An antibody Fv against a Bacteroides TonB-dependent receptor

The starting design was an antibody Fv with these heavy and light variable domains: VH: QVKLVESGGGVVQPGRSLRLSCEASGFTISSYYMHWVRQAPGKGLEWVAVIIPDGSETYYADSVKGRFTISRDNSKNTVFMQMDSLRAEDTAVYYCHRLGLKKDDFSSYWGQGTLVTVSS VL: DIQMTQSPSTLSASVGDRVTITCRASQFISDLLAWYQQKPGKAPKLLIYKATSLESGVPSRFSGSGSETHFTLTISSLQPDDVATYYCQELIPGSFTFGQGTKVEIK

Its target was a TonB-dependent receptor from an unclassified Bacteroides, possibly just one domain: MAADDAKDKESATAKISISGTIIDETTGESLAGVSVSLEGTDRTVYTDFDGKFKFSGVAPGEYTIKTTFISYKAFSSKVNAEPNKKNALNVKLKSLAM

Computed backbone of the complex, before any changes:
């Protein structure tokens, strides 16, 4: 039981990833350099030139993704990170321009 | 051909003001983020400011916040920088820079720069 | 605030030498990095974008590598025309910090 429990925890800590793509809601353009935070952790990543982000080495569980980007409305969404699942988000950001 | 031409540099005393202009040709600035980058004599490059395409948002390096104002007049295809309360540390060549960060349209175009000298 | 630490500050090498310049970001910045060349009295010129993509018209002896926080510009065989100062820049919107520069000279 203890050995199986340790192996299950090692499997659970065999980290998974959370990923996504961020675009402008109106134009459909990929947004590079968007700051993406995983709430409750100190982890922040930035989208690449394809608008893609990835958090590697994430334990299974429920998280909140938050974005910050120049001239765009902040975004927040829950994600339930599960083993053997893609754990991918498609994020659309609204411009702050009036 | 994309071209950026800066003007308005000169020699001024500390505490005075200058206004820089950057006239663009070969493209319409209305679709682009436009930047100012400066370089003190014998020193490295320092990013100064950016303005978004419609002009509604501006961002500044901490060293110039509250003293410099970037603006644009898209109808004249021109970017400006109003520089107030100038200090000796602001002495530099000021470059206008178009930096495009789109996935399929990365670009970097620089003007030749305009020299600002702040000395007593 | 993203800090970009570039090394070395000055580099002297012989024609034909392999030259390596490094740039280190204080945060993960993905592939959001550009390299520029600046010759005396002239504006900077883009060499590399997306950390590794060679700009059109740039000689193939230039290459960029790295991702995340550690980036390298390499000149495989230094030529006299490569005497210049080189800068990295992180491309996070609203930050756009340059490295301090690396001056490359020929012995």
């Amino acid at each position: 039981m203890a050995a199986d429990d340790a192996k299950d925890k090692e499997s659970a800590t065999a980290k998974i990833s959370i990923s996504g793509t961020i675009i402008d809601e109106t134009t459909g353009e990929s947004l590079a350099g968007v700051s993406v935070s995983l709430e409750g952790t100190d982890r922040t990543v930035y989208t690449d030139f394809d608008g893609k982000f990835k958090f590697s080495g994430v334990a299974p569980g429920e998280y909140t993704i938050k974005t910050t980007f120049i001239s765009y409305k902040a975004f927040s969404s829950k994600v339930n990170a599960e083993p053997n699942k893609k754990n991918a988000l498609n994020v659309k950001l609204k411009s702050l321009a009036m | 051909q994309v071209k950026l031409v800066e003007s308005g540099g000169g020699v001024v005393q500390p505490g005075r003001s200058l206004r820089l202009s950057c006239e663009a040709s070969g493209f319409t600035i209305s679709s682009y983020y436009m930047h100012w980058v400066r370089q003190a004599p014998g020193k490295g490059l320092e990013w100064v400011a950016v303005i978004i395409p419609d002009g509604s948002e501006t961002y500044y390096a901490d060293s110039v916040k509250g003293r410099f104002t970037i603006s644009r007049d898209n109808s004249k295809n021109t970017v400006f920088m109003q520089m107030d309360s100038l200090r000796a540390e602001d002495t530099a060549v000021y470059y206008c820079h178009r930096l495009g960060l789109k996935k399929d349209d990365f670009s970097s175009y620089w003007g030749q720069g305009t020299l600002v000298t702040v000395s007593s | 605030d993203i800090q970009m630490t570039q090394s070395p500050s000055t580099l002297s090498a012989s024609v034909g030498d392999r030259v390596t310049i490094t740039c280190r970001a204080s945060q993960f910045i993905s592939d959001l990095l550009a390299w520029y060349q600046q010759k005396p009295g002239k504006a900077p010129k883009l060499l590399i974008y997306k950390a590794t993509s060679l700009e059109s018209g740039v000689p193939s002896r230039f290459s960029g590598s790295g991702s995340e926080t550690h980036f390298t510009l390499t000149i495989s065989s230094l030529q006299p025309d490569d005497v210049a100062t080189y800068y990295c820049q992180e491309l996070i919107p609203g930050s756009f910090t340059f490295g301090q520069g690396t001056k490359v000279e020929i012995k």

Binder residues carry the prefix H: (heavy) or L: (light), target residues have none, and numbering is sequential along each chain. Every structure here, like every gain, loss or tie, was computed rather than measured.

At the start, H:Leu101, H:Phe106, L:Leu32, L:Lys50 and L:Leu91 gathered around the target's Phe49. L:Pro93 lay against Gly33, Phe69 and Ile70, and H:Tyr59 also met Ile70. Along a target strand, L:Asp31 rested on Asp48, while Tyr46 touched L:Ile92 and hydrogen-bonded to L:Gln27. H:Lys102 and H:Lys103 formed salt bridges with Glu29 and Asp50, respectively.

1. The first candidate swapped H:leucine 101 to phenylalanine and L:proline 93 to aspartate. All told, it was predicted to bind far more weakly than the start, which remained the current lead. No reliable pose emerged. A larger ring may have crowded Phe49, or aspartate may have brought an unpaired charge against the nonpolar Phe69 and Ile70.

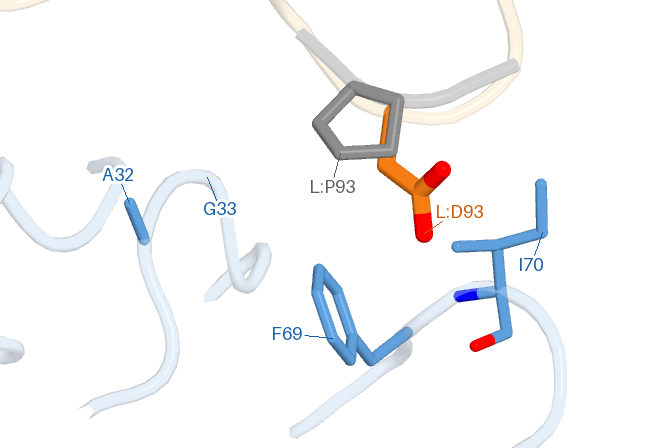
L:proline 93 to aspartate, overlaid on the earlier pose near Gly33, Phe69 and Ile70, with the old side chain gray, the new orange and target residues blue. Dashes in these pictures mark polar contacts in a single prediction; the text follows the consensus of the predictions, so the two can differ.

2. Swapping H:tyrosine 59 to isoleucine and L:phenylalanine 28 to leucine was expected to tighten binding, and this candidate became the current lead. H:Ile59 rested on Ile70 as tyrosine had, and position L:28 still only grazed Tyr46. A branched aliphatic side chain may have fitted Ile70 better, but the unchanged contacts did not explain the gain.

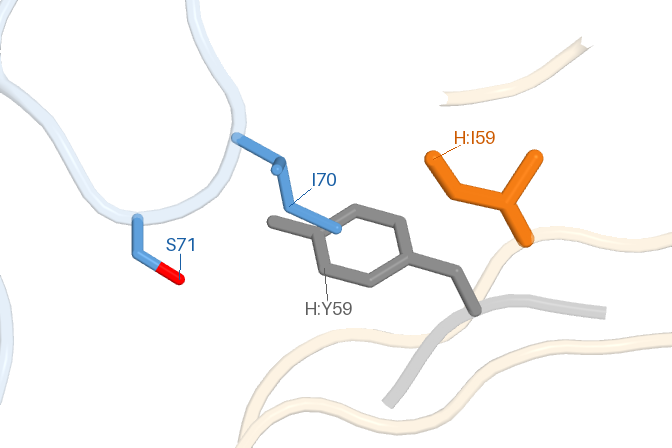
H:tyrosine 59 to isoleucine, beside Ile70 and Ser71.

3. With H:glutamate 57 to aspartate, H:leucine 101 to phenylalanine, H:lysine 103 to arginine and L:leucine 32 to arginine, the modelled complex was far weaker than the current lead's. Its geometry was uncertain. The swaps facing Ile70 and Asp50 preserved charge, whereas replacing the leucines added bulk and charge that Phe49 may not have accommodated.

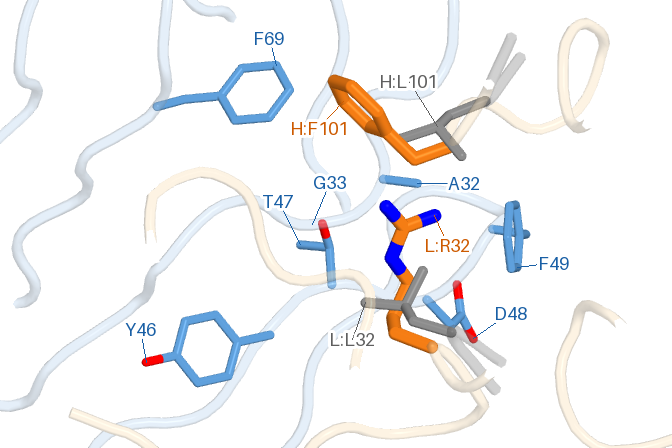
L:leucine 32 to arginine and H:leucine 101 to phenylalanine, near Asp48 and Phe49.

4. H:phenylalanine 106 to tyrosine with L:proline 93 to arginine: a probable large impairment. The original residues had pressed against Phe49 and against Gly33 and Phe69, respectively, but the candidate could not be placed reliably. Both swaps added polar groups, which are costly to bury without partners.

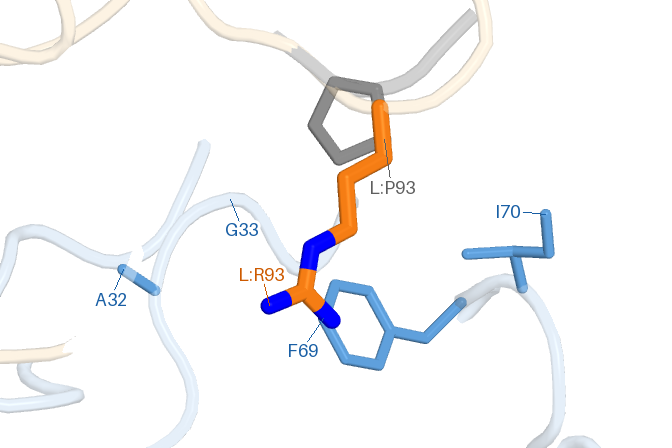
L:proline 93 to arginine, near Gly33, Phe69 and Ile70.

5. Next came H:aspartate 54 to threonine, L:serine 30 to glutamate, L:leucine 32 to tryptophan and L:isoleucine 92 to valine. One would have expected far weaker binding than the current lead's. Without a dependable pose, the causes remained guesses: glutamate could have repelled Asp48, which serine had touched, and tryptophan could have overfilled leucine's space beside Phe49.

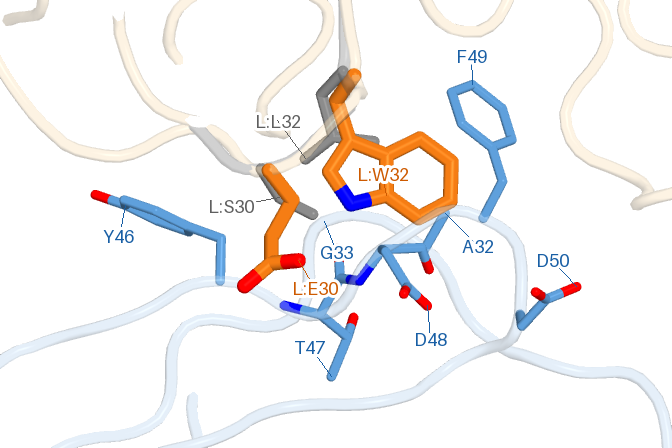
L:leucine 32 to tryptophan and L:serine 30 to glutamate, overlaid on the earlier pose near Asp48 and Phe49.

6. This candidate combined H:tyrosine 33 to threonine, L:aspartate 31 to serine and L:isoleucine 92 to valine. All told, predicted binding was about the same, and the current lead stayed. Serine removed a like charge near Asp48 but surrendered a hydrogen bond to Phe49's backbone. Valine still met Tyr46, while threonine lost a faint Ile70 contact. H:Leu101 and L:Leu91 left Phe49 as L:Ile2 reached Tyr46 and L:Leu32 reached Gly33, so gains and losses perhaps cancelled.

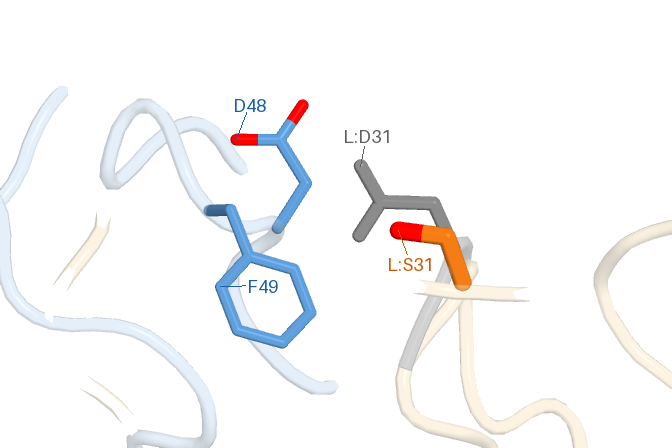
L:aspartate 31 to serine, beside Asp48 and Phe49.

7. Swapping L:leucine 32 to isoleucine and L:isoleucine 92 to glycine was expected to loosen binding greatly. No trustworthy pose was found. Glycine removed the side chain that had leaned on Tyr46, and isoleucine, which branches nearer the backbone than leucine, may have fitted Phe49 poorly.

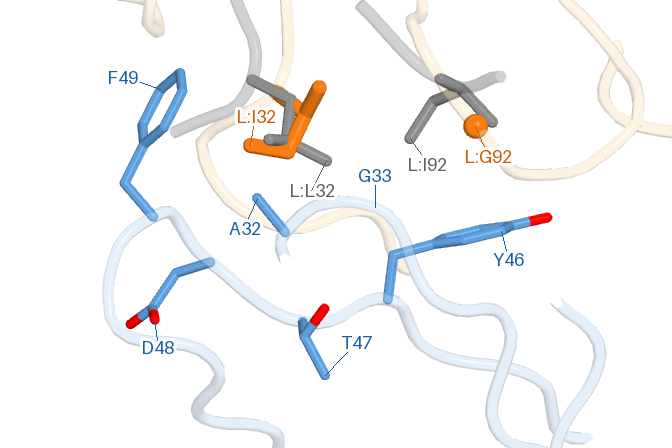
L:leucine 32 to isoleucine and L:isoleucine 92 to glycine, near Tyr46 and Phe49.

8. With H:tyrosine 33 to aspartate, H:leucine 101 to asparagine, L:lysine 50 to isoleucine and L:leucine 91 to histidine, the computed complex was much weaker than the current lead's. Its arrangement was unresolved. The lysine and both leucines had bordered Phe49, so their replacement plausibly left that pocket misshapen and too polar.

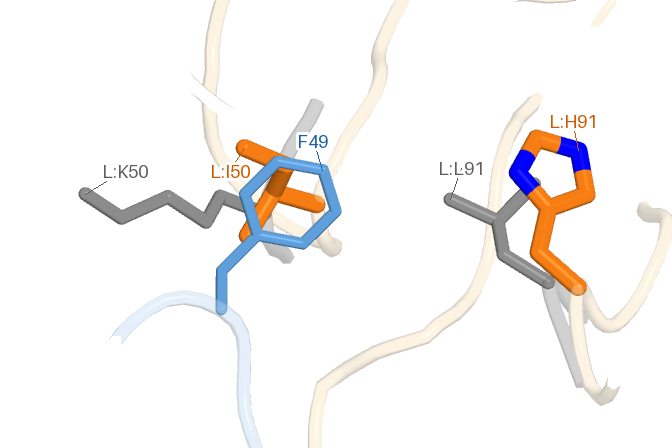
L:lysine 50 to isoleucine and L:leucine 91 to histidine, around Phe49.

9. H:leucine 101 to isoleucine, L:serine 30 to threonine and L:leucine 32 to serine: probably a large setback. The candidate had no convincing placement. Serine offered Phe49 much less nonpolar surface than leucine had, although the altered branching at H:101 and L:30, beside Phe49 and Asp48, could also have mattered.

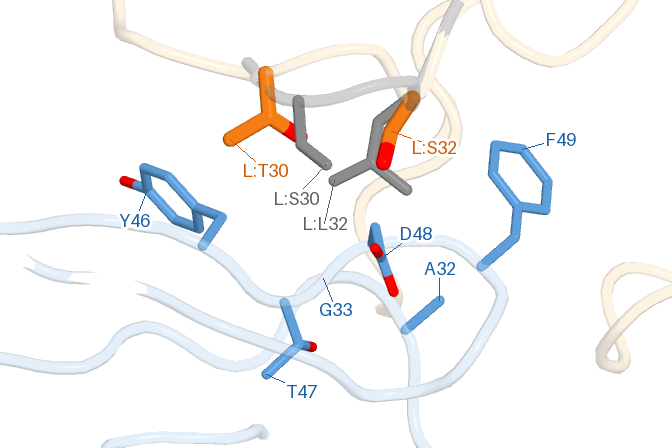
L:serine 30 to threonine and L:leucine 32 to serine, near Asp48 and Phe49.

10. The next swaps were H:tyrosine 33 to phenylalanine, L:glycine 94 to glutamine and L:phenylalanine 96 to leucine. One would have expected tighter binding, and all three were carried forward. Phenylalanine settled against Ile70, which tyrosine had merely brushed, and L:Ile2 reached Tyr46. Losing the hydroxyl may have suited the nonpolar Ile70, though the light-chain swaps, with no steady target contact, could have helped indirectly.

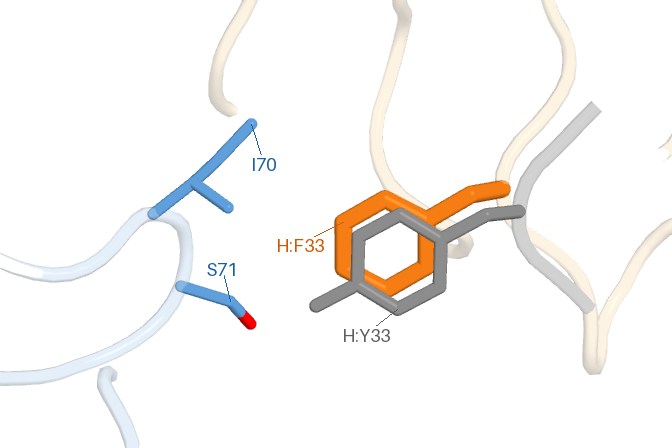
H:tyrosine 33 to phenylalanine, beside Ile70 and Ser71.

11. This candidate swapped H:valine 50 to alanine and H:lysine 103 to phenylalanine. All told, it was predicted to bind more weakly than the current lead. Alanine lost a glancing Ile70 contact, and phenylalanine traded the Asp50 salt bridge for packing against Glu29. H:Lys102 also lost its bridge to Glu29, and H:Ile52 left Ser71. Poorer charge pairing was a plausible cause.

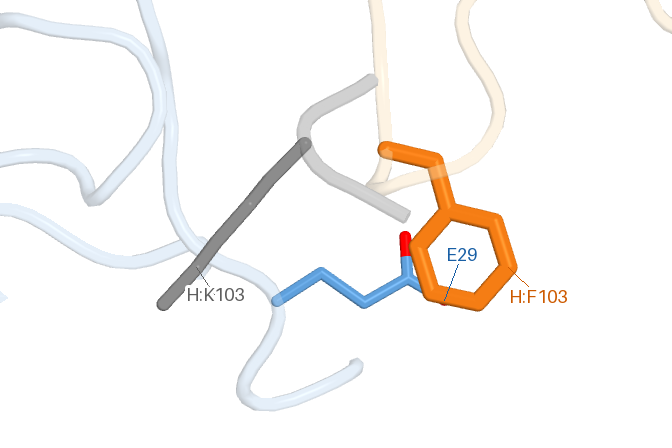
H:lysine 103 to phenylalanine near Glu29, with the old binder overlaid on the new pose.

12. A candidate with H:isoleucine 52 to threonine, H:aspartate 104 to tyrosine, H:serine 108 to leucine and L:leucine 28 to phenylalanine was expected to bind less tightly than the current lead. Threonine kept Ile70 but lost Ser71, phenylalanine reached Val45, and positions H:104 and H:108 still made no steady contact. Among other shifts, L:Leu91 left Phe49 and L:Asp31 left Asp48, perhaps outweighing new contacts with Tyr46 and Ile70.

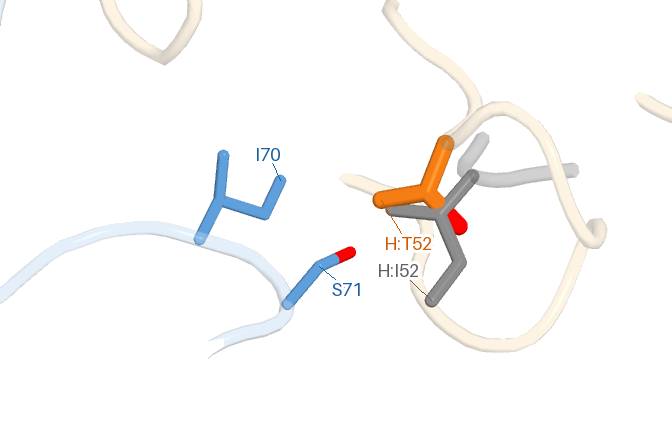
H:isoleucine 52 to threonine, beside Ile70 and Ser71.

13. With H:phenylalanine 33 to tyrosine, H:isoleucine 59 to tyrosine, H:aspartate 105 to phenylalanine and L:leucine 28 to phenylalanine, the modelled complex was far weaker than the current lead's. Both tyrosines still met Ile70, and H:Tyr33 added hydrogen bonds to its backbone and to Ser71. H:Lys102 lost its packing against Glu29, but the contacts did not account for so large a drop.

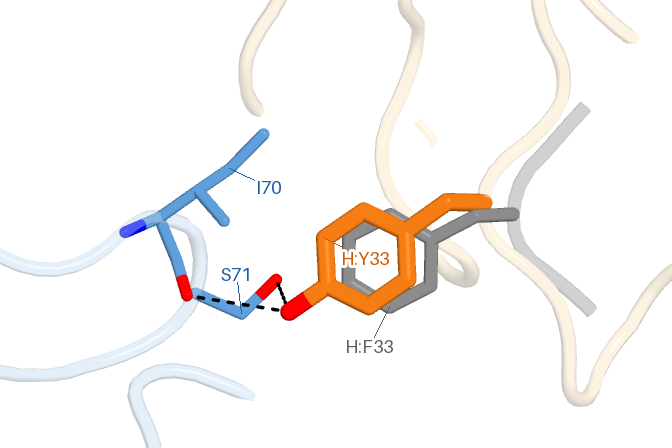
H:phenylalanine 33 to tyrosine, beside Ile70 and Ser71.

14. L:leucine 28 to glutamine, L:serine 30 to aspartate, L:leucine 32 to methionine and L:isoleucine 92 to valine: a probable severe impairment. No pose could be trusted. Valine had been tolerated in candidate 6, so likelier causes included aspartate repelling Asp48 and flexible methionine failing to match leucine's fit against Gly33 and Phe49.

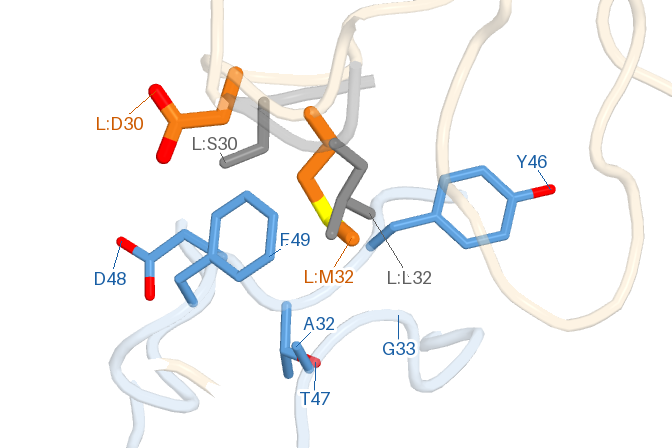
L:leucine 32 to methionine and L:serine 30 to aspartate, near Gly33, Asp48 and Phe49.

15. Given H:phenylalanine 106 to tyrosine, L:serine 30 to isoleucine, L:leucine 32 to tyrosine and L:proline 93 to serine, one would have expected much weaker binding than the current lead's. The binder's position was uncertain. The tyrosines may have crowded Phe49, while serine lacked the rigid ring that had rested on Gly33 and Phe69.

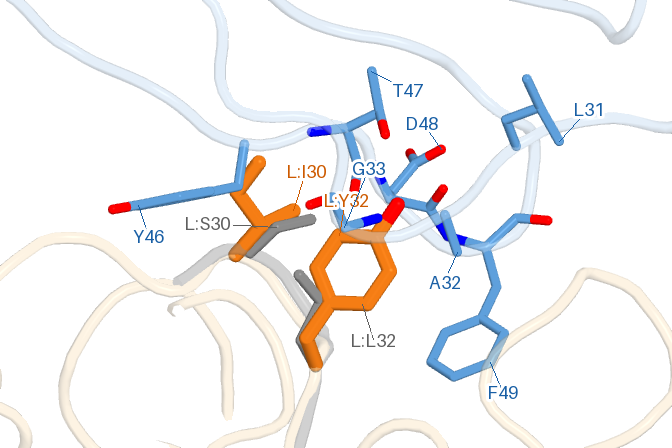
L:leucine 32 to tyrosine and L:serine 30 to isoleucine, overlaid on the earlier pose near Asp48 and Phe49.

16. This candidate combined H:glutamate 57 to glutamine, H:aspartate 105 to tyrosine, L:glutamine 27 to glycine and L:leucine 28 to phenylalanine. All told, it was predicted to bind more strongly, and it became the current lead. H:Gln57 exchanged a hydrogen bond to Ser71's backbone for packing against Ile70, and H:Tyr105 grazed Phe49. L:Phe28 met Val45 and formed a backbone-to-backbone hydrogen bond with Tyr46, absent in candidates 12 and 13 and perhaps enabled by the flexible neighbouring glycine. L:Leu32 reached Asp48, while H:Lys103 lost its salt bridge. Shedding negative charge may also have suited this acidic site.

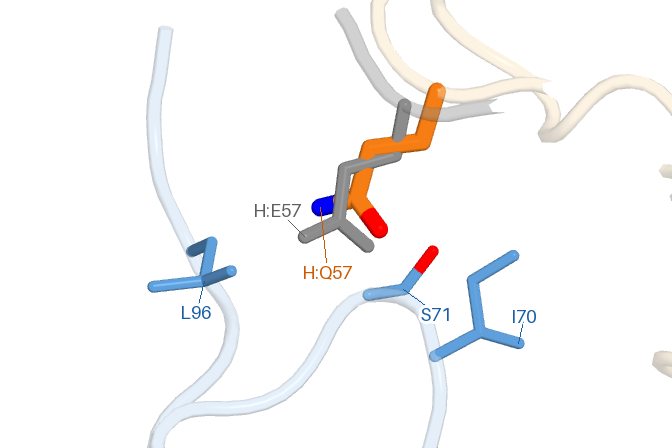
H:glutamate 57 to glutamine, near Ile70, Ser71 and Leu96.

17. Swapping H:phenylalanine 33 to alanine and L:isoleucine 29 to valine was expected to give far looser binding than the current lead's. Alanine no longer reached Ile70, and valine lost a faint Tyr46 contact. The backbone bond from L:Phe28 to Tyr46 also vanished, and new contacts elsewhere apparently did not compensate. Either swap could have been responsible.

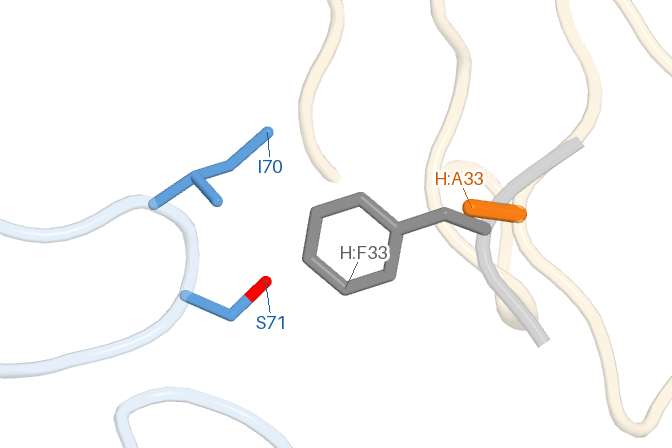
H:phenylalanine 33 to alanine, beside Ile70 and Ser71.

18. With H:phenylalanine 33 to tyrosine, H:glutamine 57 to phenylalanine, H:lysine 102 to leucine and L:aspartate 31 to glycine, the computed complex was far weaker than the current lead's. Tyrosine kept Ile70, while position H:57 shifted to Ser71 and Leu96. Leucine forfeited the Glu29 salt bridge, glycine lost the hydrogen bond to Phe49's backbone, and L:Phe28 lost its bond to Tyr46. These polar losses plausibly added up.

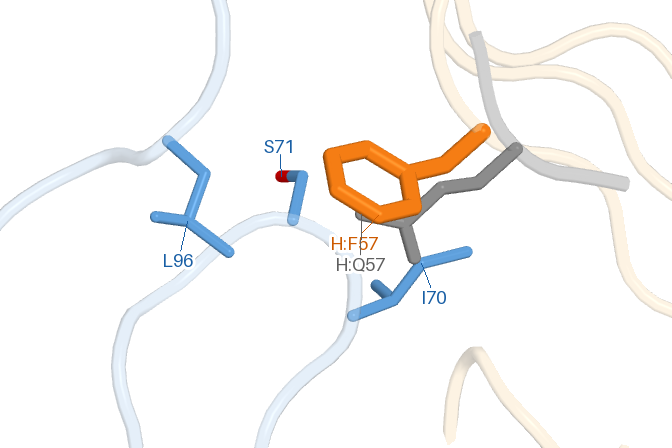
H:glutamine 57 to phenylalanine, near Ile70, Ser71 and Leu96.

The best design was candidate 16, predicted to bind far better than the start. It carried H:Phe33, H:Gln57, H:Ile59, H:Tyr105, L:Gly27, L:Gln94 and L:Leu96, with L:Phe28 restored, and its interface was modelled with confidence.

Final sequences: VH: QVKLVESGGGVVQPGRSLRLSCEASGFTISSYFMHWVRQAPGKGLEWVAVIIPDGSQTIYADSVKGRFTISRDNSKNTVFMQMDSLRAEDTAVYYCHRLGLKKDYFSSYWGQGTLVTVSS VL: DIQMTQSPSTLSASVGDRVTITCRASGFISDLLAWYQQKPGKAPKLLIYKATSLESGVPSRFSGSGSETHFTLTISSLQPDDVATYYCQELIPQSLTFGQGTKVEIK

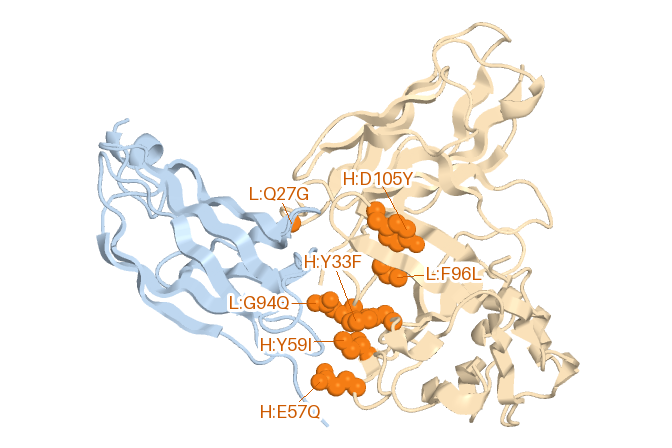
The final complex, with the target pale blue, the binder pale orange and side chains differing from the start as orange spheres.

The predictions favored a binder that enclosed Phe49 with H:Leu101, H:Phe106, L:Leu32, L:Lys50 and L:Leu91, and kept L:Pro93 against Phe69. Every candidate that altered this group lost a reliable pose, although no swap was tested alone. Around Ile70 they favored nonpolar H:Phe33, H:Ile52 and H:Ile59, alongside neutral H:Gln57 and L:Gln94. Extra hydrogen bonds there did not guarantee a gain.

Along Val45 and Tyr46, they favored L:Phe28 with its backbone hydrogen bond and a branched aliphatic residue at L:92. Small L:Ser30 appeared to suit Asp48, and lysines at H:102 and H:103 suited Glu29 and Asp50, though only the Glu29 salt bridge persisted. The changes to avoid, by these predictions, were reshaping the Phe49 pocket or making it more polar, replacing L:Pro93, placing an acid at L:30 and giving up the charge pair with Glu29.